The target is a type II toxin-antitoxin system PemK/MazF family toxin from Bacteroidota.

Target sequence: MDKGSIVLTKFPFTDLSASKRRPAVIVSKVDPSNPDVIVAFISSGVSTQVSAADFVLPDNHPDFGLTGLKKSSVFKMDKLATLDKSIFSGELGNVTPAIFEQLKDKLRSALDL

Starting binder sequence: MLTPEERRELFRKAVQAAKENGDKVESAVEIDGDTVAILTDNKKLYFFSKKITAINRLNDEEYEEIKESLKEIKKKQ

All structures and effects on binding described here were computed by a predictive model, not measured.

## Variant 1: T53V

Binder Thr53, in strand 4, shared a backbone hydrogen bond with target Thr82. Replacing it with valine was predicted to diminish binding, so the starting design remained the running best. The variant could not be placed reliably on the target. Valine has the same backbone groups, so the missing hydroxyl may have mattered.

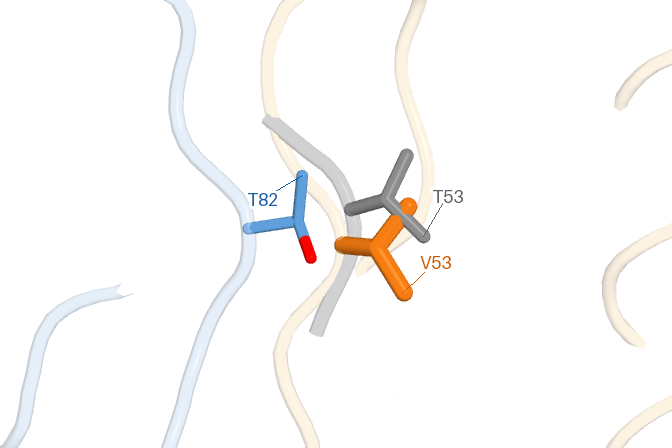
T53V beside target Thr82, with the old side chain in gray, the new one in orange and target residues in blue. Each close-up shows one of several predicted models, with close polar atoms joined by dashes; the discussion ignores those that don't recur across predictions.

## Variant 2: E61R

E61R reversed a charge in binder helix 2, where Glu61 touched target Gln49 and bonded to it through the backbone. Predicted binding was essentially unchanged, and the substitution was not kept. Arginine found no lasting partner and binder Asn59 also left Gln49, suggesting that this patch contributed little.

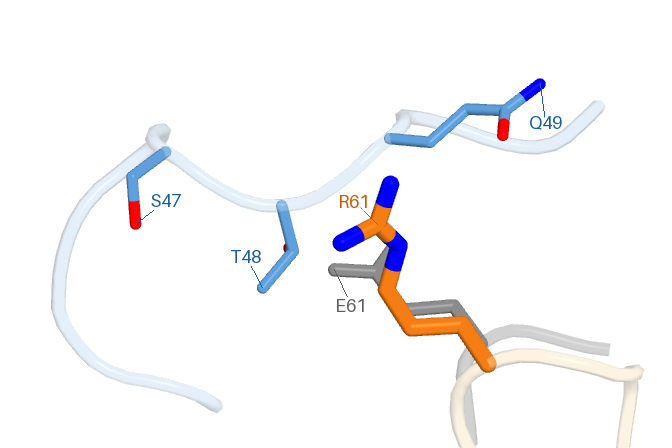
E61R with target Ser47, Thr48 and Gln49.

## Variant 3: A54P

Binder Ala54, which rested against target Ala81 from strand 4, became proline. The modelled interaction got weaker, and alanine stayed. No dependable binding geometry emerged. Proline lacks an amide hydrogen and restricts the backbone, so it probably distorted the strand that paired with the target.

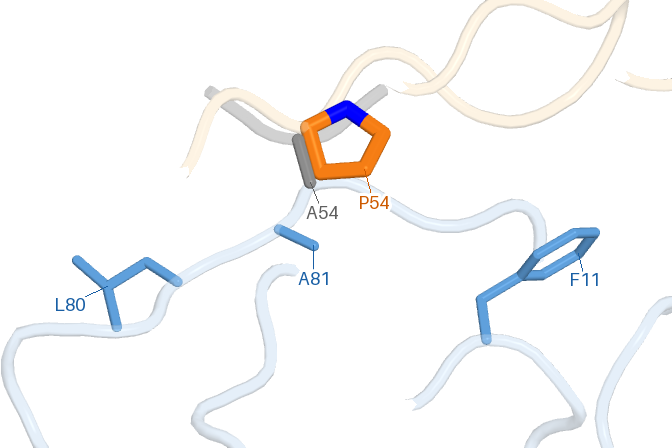
A54P with target Phe11, Leu80 and Ala81.

## Variant 4: I73Y

Tyrosine replaced binder Ile73, a helix 2 residue lying against target Leu16 and Ser17. Predicted binding stayed about level, and the running best stood. The variant's placement was uncertain, however, making this thin evidence that the site tolerates an aromatic ring.

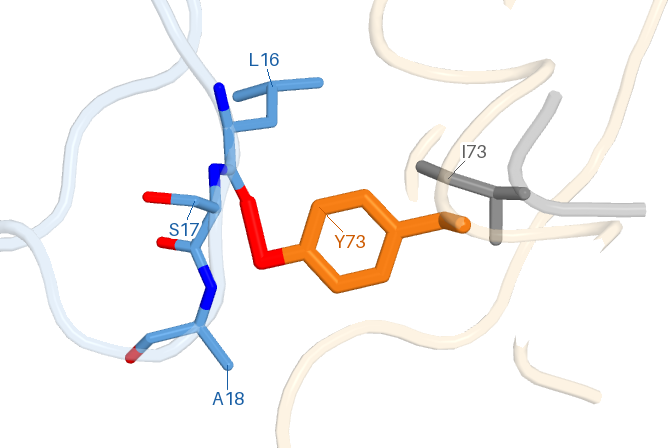
I73Y with target Leu16, Ser17 and Ala18.

## Variant 5: N56A, I66V and S69E

In binder strand 4, Asn56 touched target Phe13 and Lys79 and hydrogen-bonded to the Leu80 backbone. In helix 2, Ile66 met target Phe13, Thr14 and Leu16, while Ser69 bonded to the backbone of Leu16 and Ser17. Together, N56A, I66V and S69E gave weaker predicted binding and were discarded. The complex was too uncertain to assign contacts. Lost hydrogen bonding or reduced packing could be responsible, but no substitution was isolated.

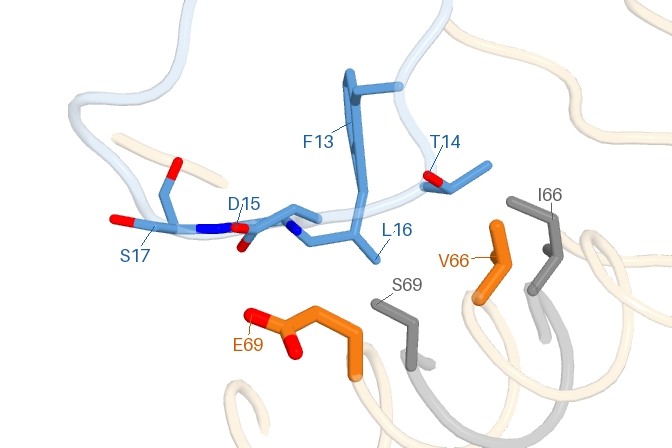
S69E and I66V with target residues Phe13 through Ser17.

## Variant 6: T35F, F47I and I52M

These substitutions spanned binder strands 2, 3 and 4. Thr35 had only grazed target Lys10, Phe47 had contacted Lys10, Pro12 and Leu16, and Ile52 had met Lys10, Leu83 and Ile87. The modelled interaction got much stronger, making this the running best.

Phe35 now covered target Lys10, Phe11, Pro12 and Ser19. Ile47 lay against Phe11 and Pro12, and Met52 reached Phe11, Ala81, Leu83 and Ile87. All three thus converged on target Phe11, and burying that ring plausibly outweighed losses such as the salt bridge from binder Asp32 to target Lys10. This variant alone could not apportion the credit.

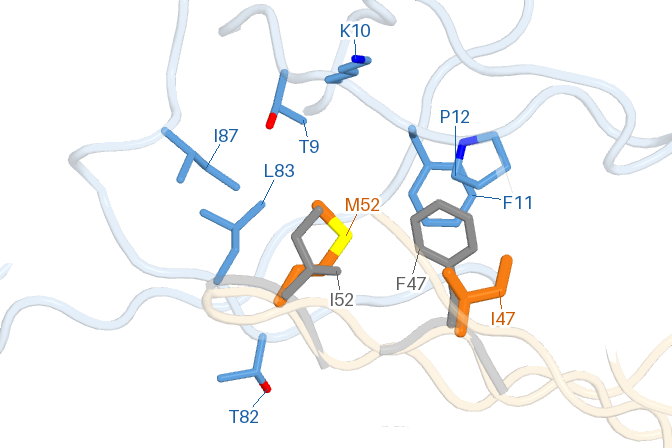
I52M and F47I with target Thr9 through Pro12, Thr82, Leu83 and Ile87.

## Variant 7: T53S

T53S removed a methyl group from the binder residue whose backbone paired with target Thr82. It was predicted to boost binding and was carried forward. The backbone bond persisted while the binder shifted: its Ile31 left target Leu16 and Ala18 for Phe13, and its Asp32 formed a salt bridge with target Lys20. Given the valine result, a small, polar, unbranched residue may let the strand settle better, although the local contacts did not explain the gain.

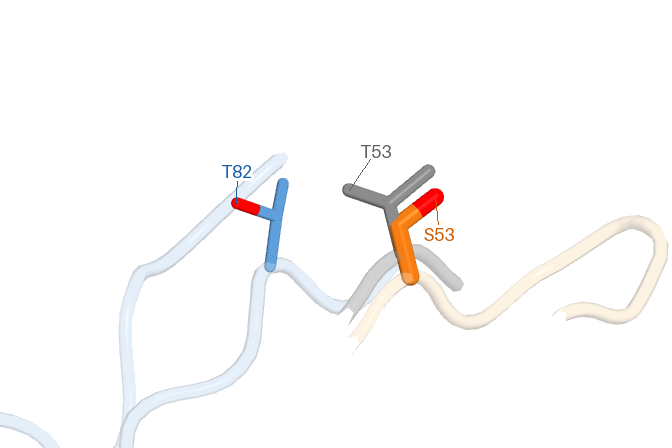
T53S with target Thr82.

## Variant 8: F35T, M52I and E72K

Two reversions accompanied a charge swap in helix 2. Binder Phe35 had covered target Lys10, Phe11 and Pro12, Met52 had touched Phe11, Phe41, Leu83 and Ile87, and Glu72 had no regular partner. Predicted binding was far weaker, and the set was dropped. The model found no convincing arrangement of the complex. Poorer hydrophobic cover around target Phe11 was a likely cause, though an effect of Lys72 could not be excluded.

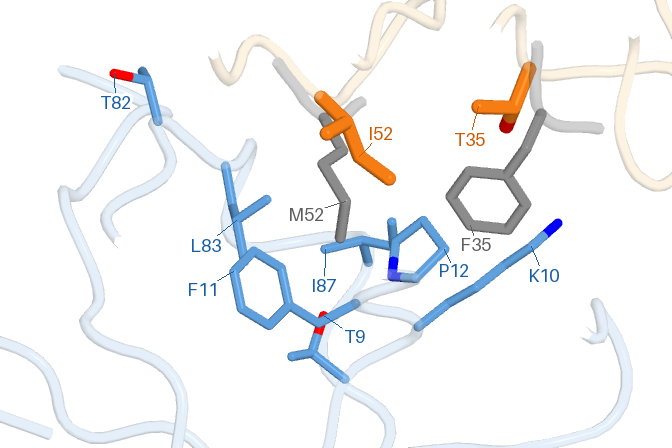
M52I and F35T with target Thr9 through Pro12, Thr82, Leu83 and Ile87.

## Variant 9: S69Q

Binder Ser69 in helix 2, by now touching target Phe13, was lengthened to glutamine. Predicted binding was stronger, and the variant became the running best. Gln69 lay against target Phe13 and Thr14 and hydrogen-bonded to both the backbone and the side chain of Thr14. Its extra reach and terminal amide appeared to suit the polar edge of this loop.

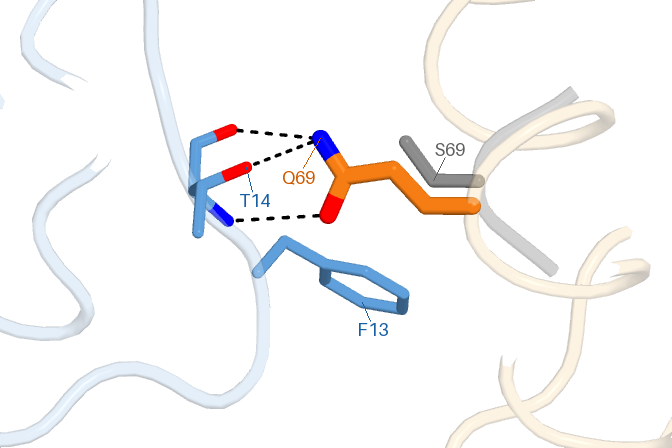
S69Q with target Phe13 and Thr14.

## Variant 10: E62Q

E62Q neutralized a helix 2 glutamate of the binder that formed salt bridges with target Lys76 and Lys79. The modelled interaction got much weaker, so glutamate was retained. Glutamine held neither lysine, and binder Met52 lost target Phe41. Because the two side chains are similar in size, the negative charge was probably what mattered.

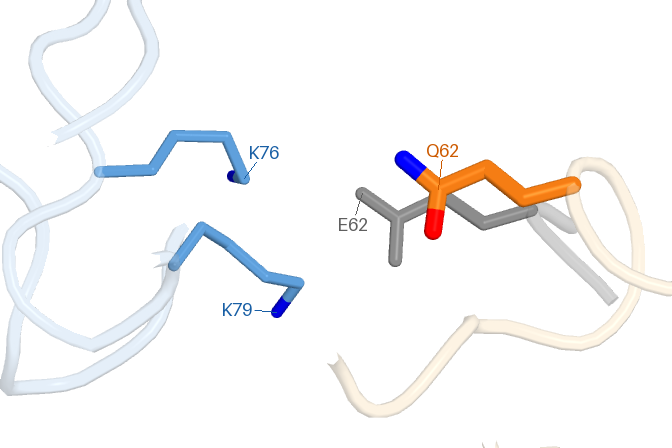
E62Q with target Lys76 and Lys79.

## Variant 11: I47M, I66A and Q69S

All three original binder residues touched target Phe13. Ile47 in strand 3 also met Phe11 and Pro12, and Gln69, near Ile66 in helix 2, bonded to Thr14. The combination was predicted to diminish binding sharply and was not adopted.

Met47 kept only target Pro12, and Ala66 touched Thr14. Ser69 still bonded to the Thr14 backbone and lay against Asp15 and Leu16. Their joint withdrawal from Phe13 probably cost more than binder Leu58 recovered by touching it, but the individual effects were unresolved.

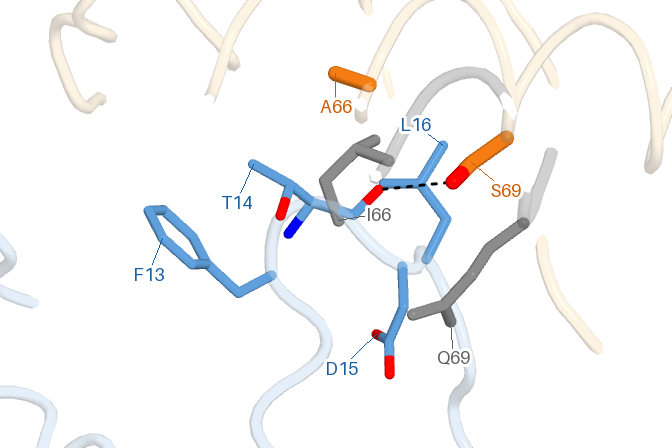
Q69S and I66A with target Phe13, Thr14, Asp15 and Leu16.

## Variant 12: N59T

Threonine replaced Asn59, a binder loop residue that only brushed target Gln49. Predicted binding showed no appreciable change, and asparagine stayed. Thr59 did touch and hydrogen-bond to Gln49, but such a peripheral bond may gain little over bonding to water.

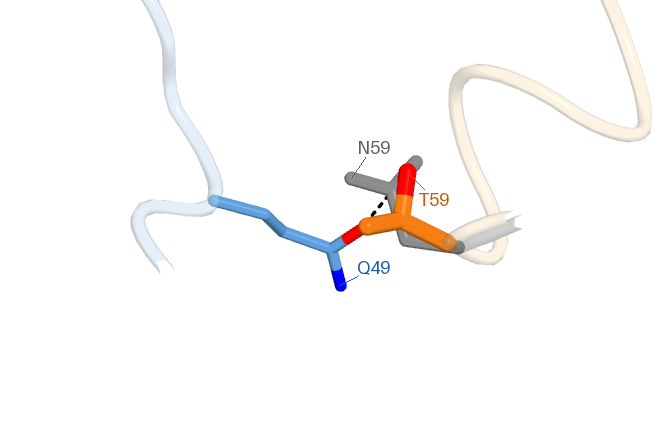
N59T with target Gln49.

## Variant 13: I47K

I47K introduced a charge in binder strand 3, where isoleucine contacted target Phe11, Pro12 and Phe13. Much weaker predicted binding left the running best in place. The binder's position could no longer be defined. Burying a charged amine among these nonpolar rings would likely be costly.

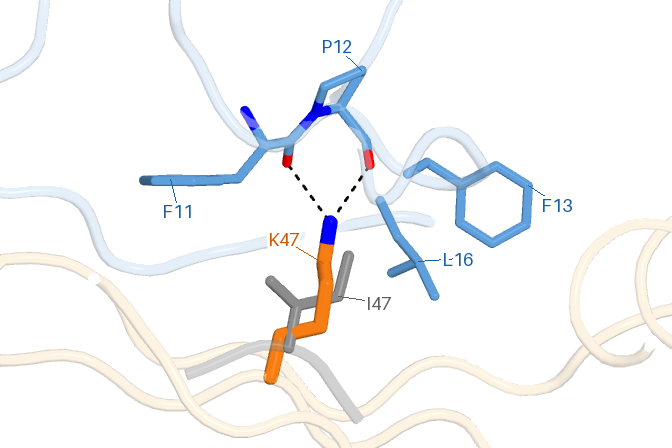
I47K with target Phe11, Pro12, Phe13 and Leu16.

## Variant 14: Q69I

Binder Gln69, which touched target Phe13 and hydrogen-bonded to Thr14, became isoleucine. The modelled interaction got markedly weaker, and glutamine was kept. Ile69 met target Phe13 and Leu16 but could not supply the bonds to Thr14. Binder Phe35 and Met52 also lost target Phe11 and Phe41, respectively. Nonpolar contact here apparently could not replace the amide's hold on the loop.

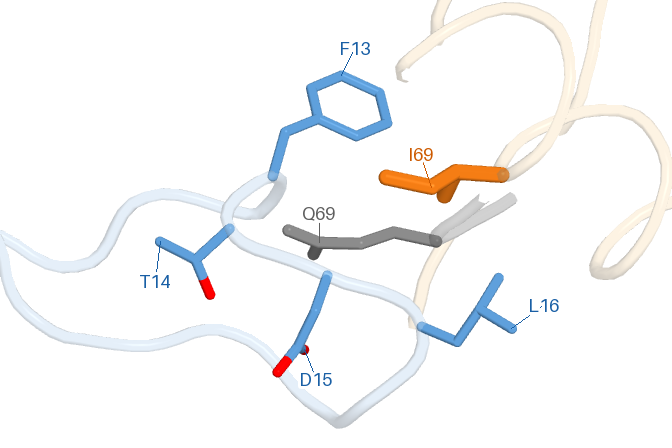
Q69I with target Phe13, Thr14, Asp15 and Leu16.

## Variant 15: E61A

E61A shortened binder Glu61 in helix 2, now only in glancing contact with target Thr48 and Gln49. Predicted binding was much the same, and the substitution was set aside. Alanine made no consistent contact. As with arginine, the result suggested that this side chain mattered little.

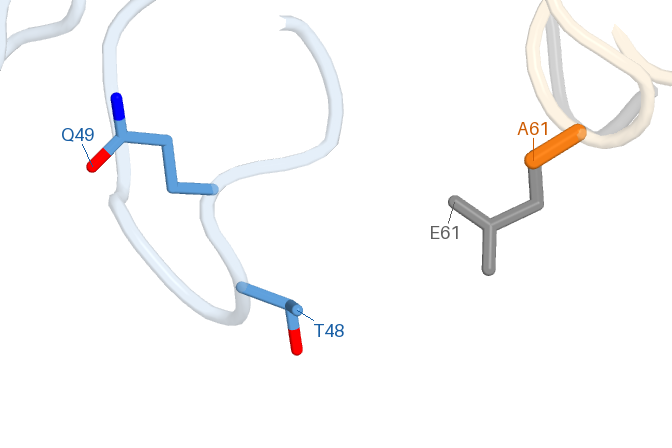
E61A with target Thr48 and Gln49.

## Variant 16: D32K

Asp32, in a binder loop, formed a salt bridge with target Lys20. Changing it to lysine was predicted to diminish binding greatly, so aspartate remained. Lys32 had no stable partner, presumably because attraction to Lys20 had turned into repulsion.

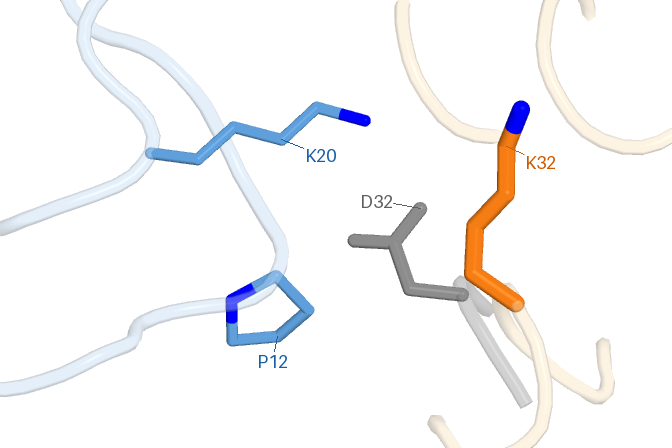
D32K with target Pro12 and Lys20.

## Variant 17: M52I

Binder Met52 in strand 4, which contacted target Phe11, Phe41, Leu83 and Ile87, was reverted on its own. Predicted binding was far weaker, and methionine stayed. Ile52 retained the other partners but missed Phe41. The longer, flexible methionine probably filled this hydrophobic site better than a branched residue could.

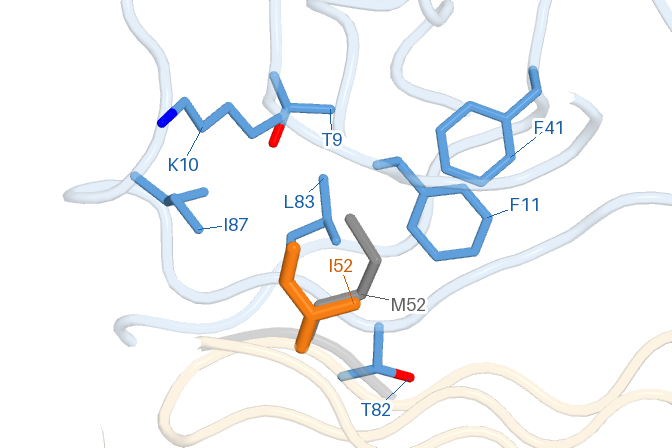
M52I with target Thr9, Lys10, Phe11, Phe41, Thr82, Leu83 and Ile87.

## Variant 18: I31V, M52I and Q69S

In the binder, Ile31 of strand 1 touched target Pro12 and Phe13, Met52 occupied the site bounded by Phe11 and Phe41, and Gln69 bonded to Thr14. With all three replaced, the modelled interaction got much weaker, and none was kept.

The binder shifted. Val31 skimmed target Leu16, Ile52 held only Leu83 and Ile87, and Ser69 touched Leu16 without bonding to Thr14. The salt bridge to target Lys20 also disappeared. Variants 9 and 17 implicated both reversions, while the effect of I31V remained unknown.

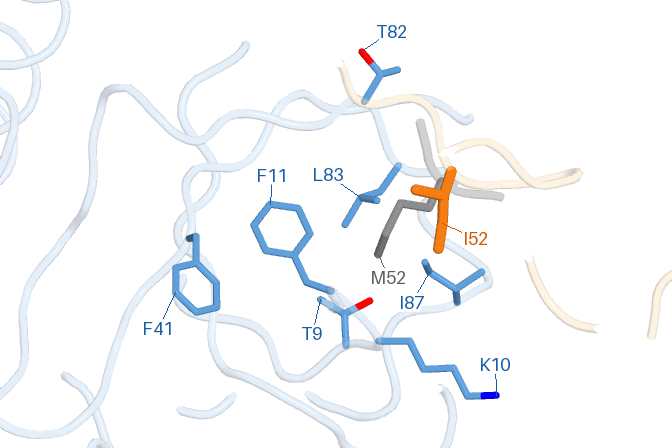
M52I with target Thr9 through Phe11, Phe41, Thr82, Leu83 and Ile87.

## Variant 19: L45K

Lysine replaced binder Leu45, which lay against target Phe13 from strand 3. This was predicted to diminish binding severely, and leucine was retained. No trustworthy complex was obtained. The charge likely disrupted the nonpolar surface that received Phe13.

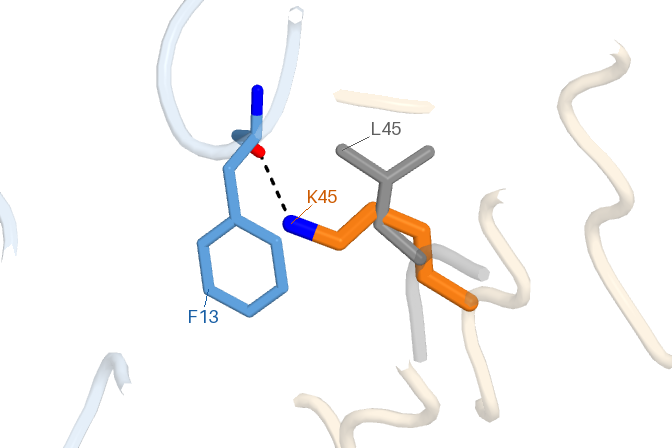
L45K with target Phe13.

## Final design and target preferences

The best design overall was variant 9, carrying T35F, F47I, I52M, T53S and S69Q. Its interface was modelled with confidence, and its predicted binding was far stronger than that of the starting design.

Final binder sequence: MLTPEERRELFRKAVQAAKENGDKVESAVEIDGDFVAILTDNKKLYIFSKKMSAINRLNDEEYEEIKEQLKEIKKKQ

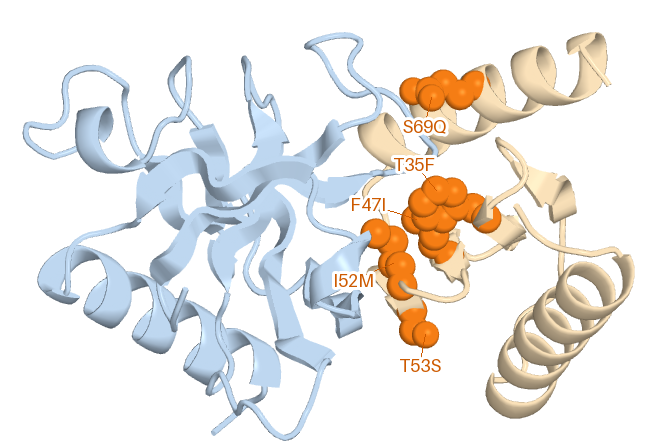
The final complex, with the target in pale blue, the binder in pale orange and side chains that differ from the start as orange spheres.

The predictions favored hydrophobic cover for target Phe11, Pro12 and Phe13, supplied by binder Ile31, Phe35, Ala37, Leu45, Ile47, Ile66 and Leu70, with Met52 extending toward target Phe41, Leu83 and Ile87. They also favored an intact binder strand 4 running along target Lys79 to Asp84, with a small serine at position 53. Around this core, they preferred binder Gln69 bonding to target Thr14, and acidic residues at binder positions 32 and 62, facing target Lys20 and the Lys76/Lys79 pair, respectively.

The predictions disfavored lysine at binder positions 32, 45 and 47, loss of charge at 62, isoleucine at 52 or 69, valine at 53 and proline at 54. Substitutions at binder positions 59 and 61, near target Gln49, made little predicted difference.